A lysine on a strand of the target offers a positive charge next to a helical stretch of leucine, proline, methionine and isoleucine. The target is a phosphotransferase system EIIB component type 2/3 domain-containing protein from Clostridiaceae, and the binder is a 122-residue nanobody. All structures and effects on binding described here are computed predictions, not measurements.

Target sequence: MYPKILLAAAAAEREGNMAEGKLILCVCGAGINTSLNAKNKISEYLASKGRSDVQVIHAMIGDIGPYKGRSNMVIVWMTQMDESYGAPGFKGLPFMIGSKKAKEELAGKIVEKLDEISVS

Starting nanobody: QVQLVESGGGVVQAGGSLRLSCAASGSDSDIDLAAWYRQAPGNVRRLVAAINIDDNKTNYEDSVRGRFTISRDNAENTVSLQMNSLKPEDTAIYYCNVYTPESEMLWMPDSWGQGTQVTVSS

Computed backbone of the complex, before any changes:
């Protein structure tokens, strides 16, 4: 049991984080600045916590179809949420206009949810 | 739960102006941020403008920057969107929404009002 878990984790790393690893996907509807801002703030948070096991990417809504149904993923929506993706979603508005404390708290909740779905 | 009512939409000529209003009720003490979104036919709702209720800092989508102004009326506890120099591309249903950082996960399912239609004729 234990060796199979370690082998699966090693296989995921060899195949790349996008396929099996933990992912935070930041999505905007028009212009990439809002989702890029969210990505940058979340990446800064992860670095401050020493987390190198989480990939953060940003994209426009028209480009995210391939992520539908992906496991180990949380989506940060800078636009209306689309629950059909089957991943937990967060409203990302605080990354644009929230206080530093609000941004850090939201980033923490996002990472906590991602960790929860990866071990439960 | 927060109830949202948008108003002030209408039909205007290109170059014209409209002022939208958002009334929020239910849990005023938990509201930290407010924003306007819009939805054109066949598209998802997209962020247009946002305001931080505490310090009145604002942010705008690039396509409306310099033309639209989001503001808060402390006396009326409302959020408004002044829309100037309107273009046909601004035609959409406009929605407001509010946000509290302490309950982001509790807001995972979105709650929206009916919106207000803005139509800009060329």
């Amino acid at each position: 049991m234990y060796p199979k878990i370690l082998l699966a984790a090693a296989a995921a790393e060899r195949e790349g984080n996008m396929a099996e690893g933990k992912l935070i996907l930041c999505v905007c509807g028009a212009g990439i600045n809002t989702s890029l801002n969210a990505k940058n703030k979340i990446s800064e948070y992860l670095a401050s916590k020493g987390r190198s096991d989480v990939q953060v990417i940003h994209a426009m809504i028209g480009d995210i179809g391939p992520y539908k149904g992906r496991s180990n993923m949380v989506i940060v929506w800078m636009t209306q949420m689309d629950e059909s993706y089957g991943a937990p979603g967060f409203k990302g508005l605080p990354f644009m206009i929230g206080s530093k404390k609000a941004k850090e708290e939201l980033a923490g909740k996002i990472v906590e949810k991602l960790d929860e779905i990866s071990v439960s | 739960q927060v109830q949202l009512v948008e108003s002030g939409g209408g039909v205007v000529q290109a170059g014209g102006s409209l002022r939208l209003s958002c009334a929020a009720s239910g849990s005023d003490s938990d509201i930290d941020l407010a924003a306007w979104y819009r939805q054109a036919p066949g598209n998802v709702r997209r962020l247009v403008a946002a305001i931080n209720i505490d310090d009145n800092k604002t942010n705008y989508e690039d396509s409306v920057r310099g033309r639209f102004t989001i503001s808060r009326d402390n006396a009326e506890n409302t959020v408004s969107l002044q829309m100037n120099s309107l273009k046909p591309e601004d035609t959409a249903i406009y929605y407001c929404n509010v946000y509290t950082p302490e309950s982001e996960m509790l807001w995972m399912p979105d709650s929206w009002g009916q919106g207000t239609q803005v139509t800009v004729s060329s």

Numbering is sequential along each chain and follows no antibody scheme. Initially, the binder's CDR3 loop meets that lysine, target Lys91, through Asn97, Tyr99 and Asp110, while CDR1 and CDR2 lie against the stretch from target Leu93 to Gly98.

The variant combining A35Y and D110F is predicted to perform far worse against the target than the starting design. Beforehand, binder Ala35 rests against target Leu93, and binder Asp110 contacts target Met81 and forms a salt bridge with Lys91. The variant has no reliable pose. Crowding or loss of the charge pair could be responsible, but the effects cannot be separated.

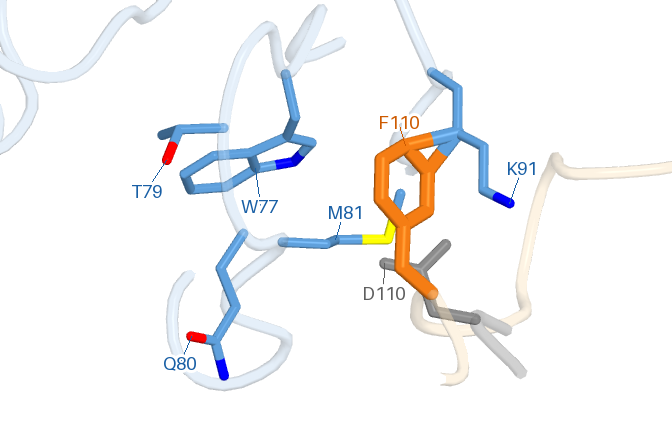
D110F beside target Met81 and Lys91, with the old side chain in gray, the new one in orange and target residues in blue. These views use one predicted model apiece and draw its polar contacts as dashes; some don't hold up in repeat predictions, and the text doesn't count them.

Carrying L33A and E104R, the binder is expected to attach less firmly than the starting design. Binder Leu33 originally covers target Leu93, Pro94, Ile97 and Gly98, while binder Glu104 pairs with target Lys109. Alanine would cover less of that nonpolar patch, and arginine reverses a charge. The new placement is uncertain, and neither replacement can be blamed individually.

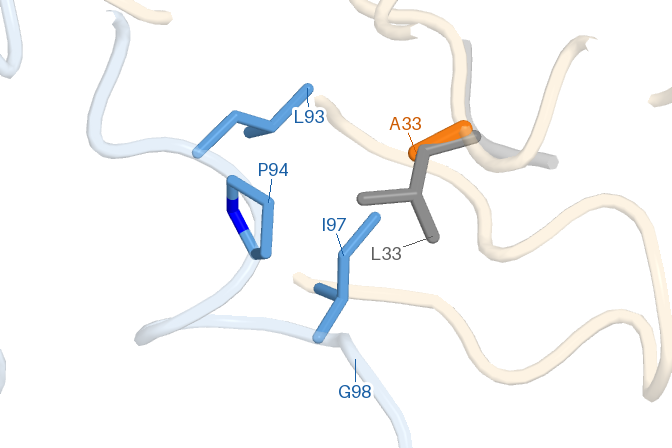
L33A with target Leu93, Pro94, Ile97 and Gly98.

What T58R and D110R do together is reduce predicted binding. Binder Thr58 only grazes target Ile97 in the starting design, whereas arginine at position 110 puts a positive charge where an acid faced target Lys91. Losing that attraction is a plausible cause, although the variant has no dependable pose and T58R may contribute.

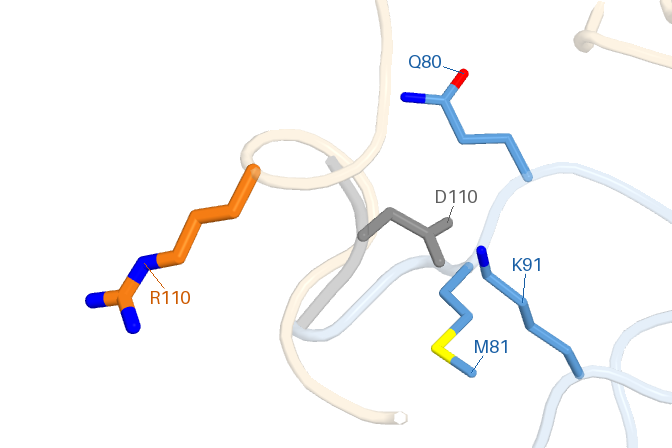
D110R near target Gln80, Met81 and Lys91, with the variant superimposed on the earlier design's pose.

D110L alone leaves the binder's modelled hold far looser than that of the starting design. Leucine is roughly the shape of aspartate but cannot form a salt bridge with target Lys91, and no convincing complex emerges. This variant isolates position 110 and, in agreement with the phenylalanine and arginine variants, suggests that its negative charge matters.

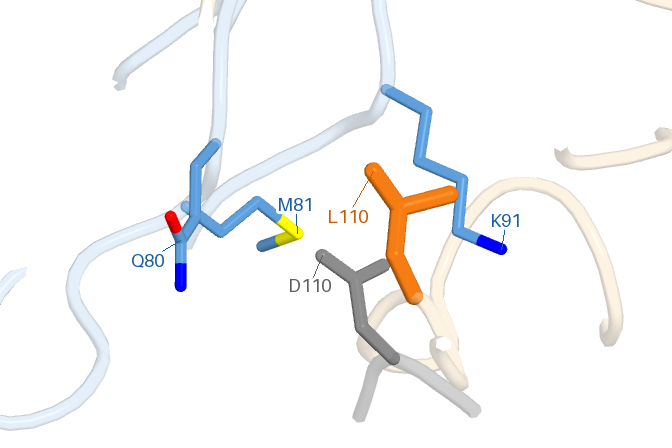
D110L with target Gln80, Met81 and Lys91.

In the Y99K variant, predicted binding is greatly diminished. The ring of binder Tyr99 lies against target Lys91 and Pro94, whereas the lysine variant cannot be placed with confidence. The replacement probably both removes a broad packing surface and brings a like charge near target Lys91.

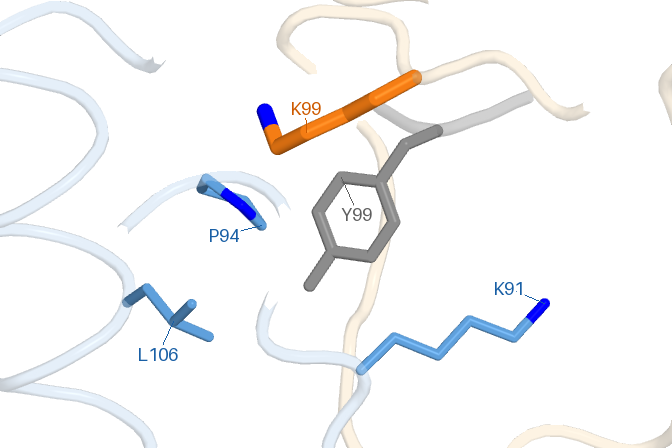
Y99K with target Lys91, Pro94 and Leu106.

Computationally, the binder carrying W107E binds favorably compared with the starting design. Neither tryptophan nor glutamate at this CDR3 position keeps a steady contact with the target, so direct contacts do not explain the gain. Elsewhere, binder Glu104 now packs against its salt-bridge partner, target Lys109, which may reflect an adjustment of the loop. W107E is carried forward in the best design so far.

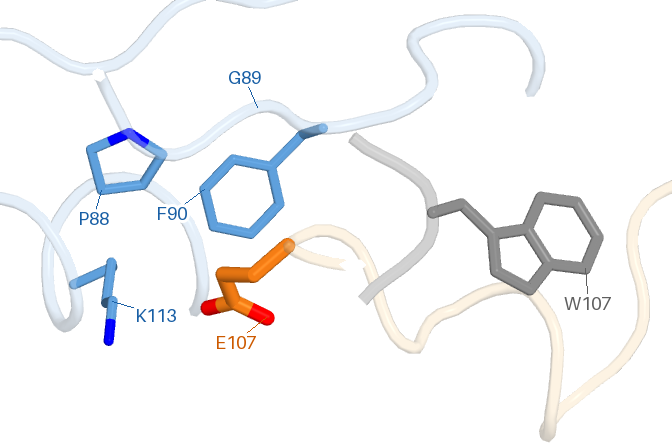
W107E near target Pro88, Gly89, Phe90 and Lys113, with the old binder superimposed on the new pose.

Against the target, the E107L variant is predicted to perform on par with the best design so far. Leucine reaches target Pro88, where glutamate has no lasting contact, but brings no clear benefit. Since an acidic and a nonpolar residue fare alike, the preceding gain may owe more to removing the bulky tryptophan than to adding a charge. Binder Glu107 stays.

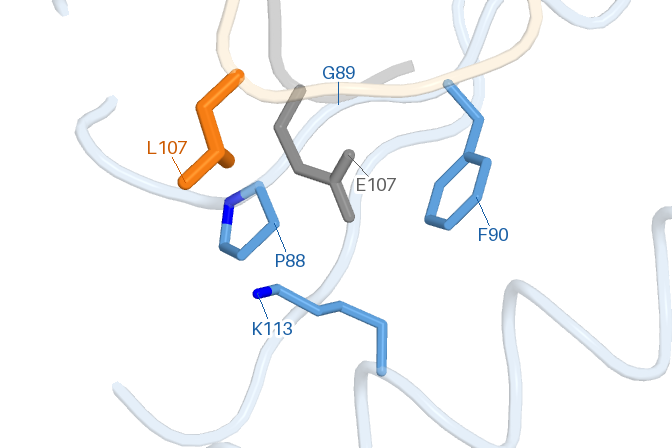
E107L with target Pro88, Gly89, Phe90 and Lys113.

With A34G, the binder is expected to attach about as firmly as the best design so far. Binder Ala34 in CDR1 only brushes target Leu93, and glycine makes no persistent contact. The methyl group appears to contribute little, and the replacement is not kept.

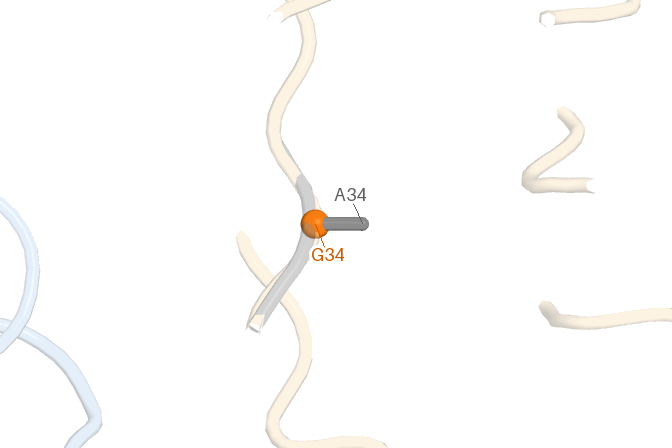
A34G, with no target residue close enough to be drawn.

The joint effect of N56G and P109G is to boost predicted binding. Binder Asn56 in CDR2 has no stable contact, binder Pro109 in CDR3 only skims target Glu83, and neither glycine engages the target steadily. However, binder Leu106 gains a backbone-to-backbone hydrogen bond with target Gly89. Added flexibility may let CDR3 settle against the target strand, although neither replacement is tested alone. Both join W107E in the best design so far.

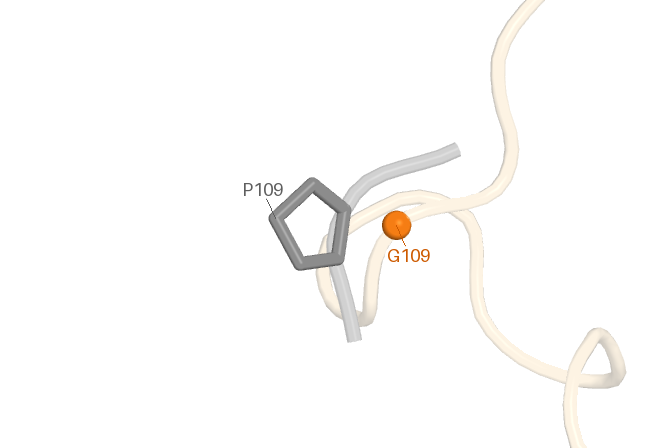
P109G, with the old binder superimposed on the new pose and no target residue near enough to be drawn.

Y99A leaves the computed hold looser than that of the best design so far. Alanine gives up the tyrosine's contacts with target Lys91 and Pro94 for a glancing touch on Leu93, and binder Glu104 no longer packs against target Lys109. No charge is introduced this time, so the loss suggests that the tyrosine side chain is valuable in itself.

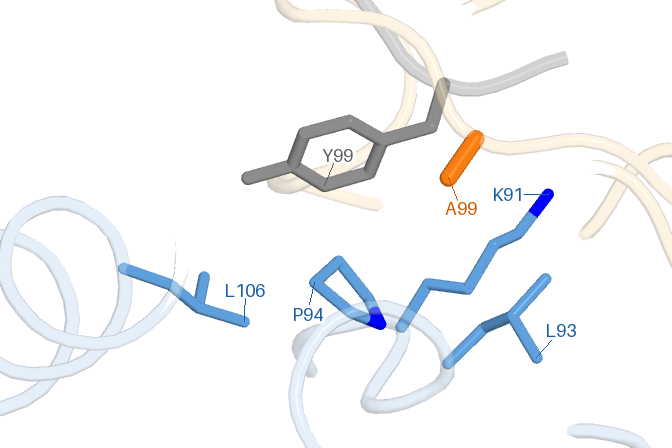
Y99A with target Lys91, Leu93, Pro94 and Leu106.

In the variant with N52F and L106T, predicted binding is sharply diminished. In the best design so far, binder Asn52 hydrogen-bonds to the backbone of target Ile97, while binder Leu106 lies against target Met81 and Lys91 and pairs its backbone with Gly89. Phenylalanine lacks the amide of asparagine, and threonine offers less nonpolar reach than leucine. Either loss could matter, and the variant yields no trustworthy pose to distinguish them.

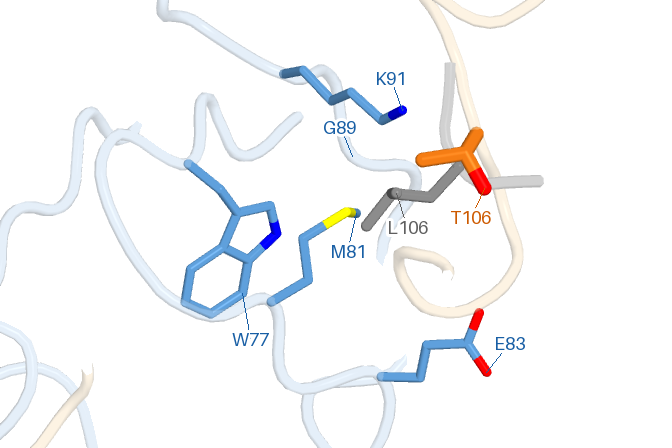
L106T with target Trp77, Met81, Glu83, Gly89 and Lys91.

The binder carrying E104P is computed to bind more favorably than the best design so far. Proline gives up the glutamate's salt bridge and packing with target Lys109, keeps the backbone hydrogen bond with target Lys91, and settles against target Phe90. Nearby, the backbone of binder Pro101 now hydrogen-bonds to target Lys109, and binder Met105 gains contact with target Pro88. A closer nonpolar fit, perhaps with a stiffer loop, seems to outweigh the lost charge pair. E104P is carried forward.

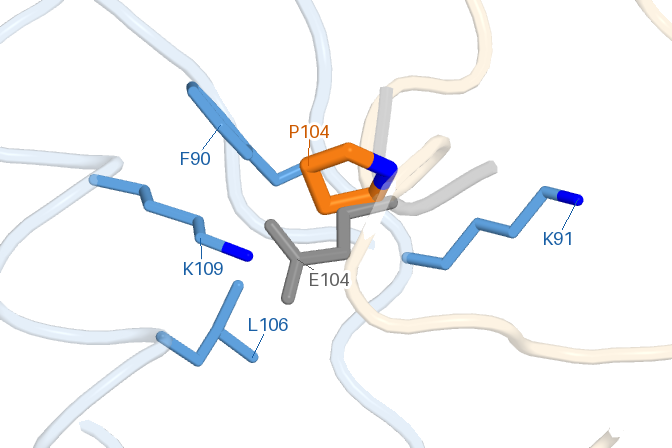
E104P with target Phe90, Lys91, Leu106 and Lys109.

The variant pairing K57R with N59L is predicted to perform on par with the best design so far. In CDR2, arginine retains the lysine's contact with target Ile97 and adds a hydrogen bond to its backbone. Leucine rests on target Met96, as asparagine does. The packing partners are unchanged, which may explain the similar result, and neither replacement is adopted.

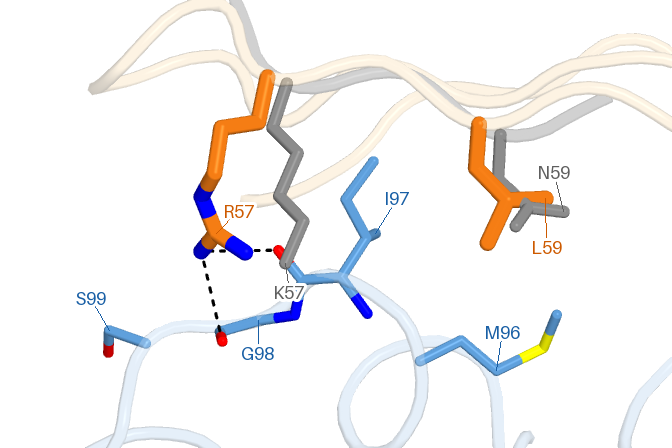
K57R and N59L with target Met96, Ile97, Gly98 and Ser99.

Carrying N59F, the binder is expected to attach with about equal firmness. Phenylalanine contacts target Met96, as asparagine and leucine do, so extra nonpolar bulk apparently offers little here. The best design so far keeps Asn59.

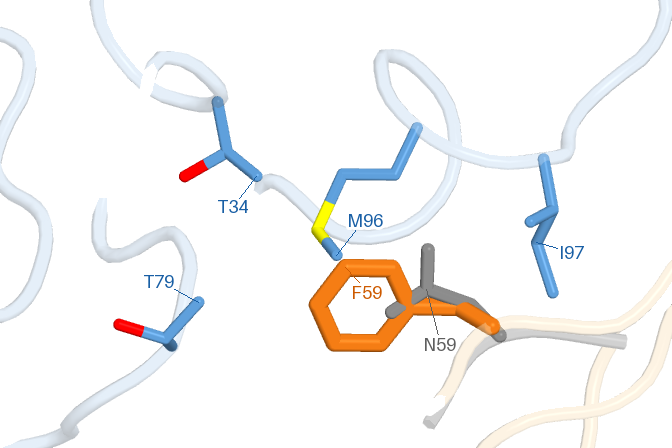
N59F with target Thr34, Thr79, Met96 and Ile97.

On its own, K57R leaves predicted binding essentially as it was. Arginine lies against target Ile97 like the lysine it replaces and adds hydrogen bonds to the backbones of target Ile97 and Gly98. These may simply substitute for bonds to water, giving little net gain. Binder Lys57 is retained.

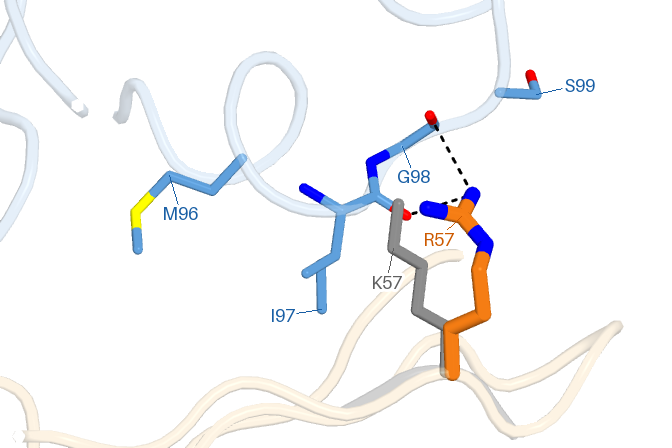
K57R with target Met96, Ile97, Gly98 and Ser99.

The best design overall carries N56G, E104P, W107E and P109G. It is predicted to bind far better than the starting nanobody, and its interface is modelled with confidence.

Final sequence: QVQLVESGGGVVQAGGSLRLSCAASGSDSDIDLAAWYRQAPGNVRRLVAAINIDDGKTNYEDSVRGRFTISRDNAENTVSLQMNSLKPEDTAIYYCNVYTPESPMLEMGDSWGQGTQVTVSS

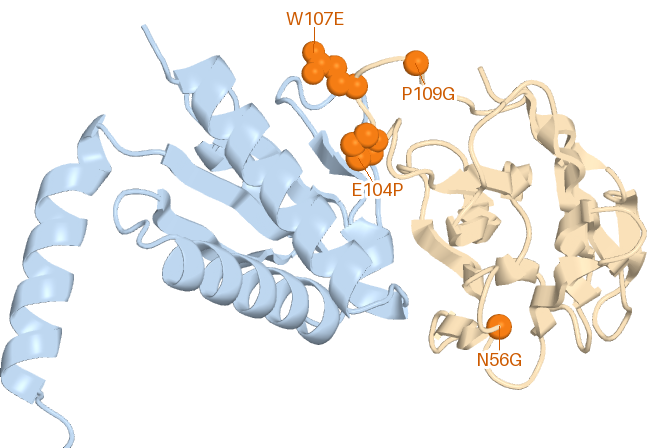
The final complex, with the target in pale blue, the binder in pale orange and side chains that differ from the start as orange spheres.

The predictions favor a binder built around target Lys91, with an acidic side chain at binder position 110, which pairs with that lysine in the starting design, and tyrosine at 99 against target Lys91 and Pro94. They also favor a CDR3 that follows the target strand. Proline at 104 covers target Phe90, leucine at 106 reaches target Trp77 and Met81, and their backbones hydrogen-bond to target Lys91 and Gly89, respectively. Glutamate or leucine is preferred to tryptophan at 107, and glycines at 56 and 109 help as a pair.

On the helical patch, the favored design keeps nonpolar binder Leu33 over target Leu93, Pro94 and Ile97, and binder Asn52 bonded to the backbone of target Ile97. The evidence for these two, as for binder Leu106, comes only from double replacements. Binder framework residues, including Tyr37, Arg45, Leu47 and Trp112, meet the target loop from Thr79 to Glu83 but remain untested. Binder positions 34, 57 and 59 tolerate the replacements tried without predicted gain. The predictions argue most clearly against removing the acid at 110 and against exchanging the ring at 99 for a small or positively charged side chain.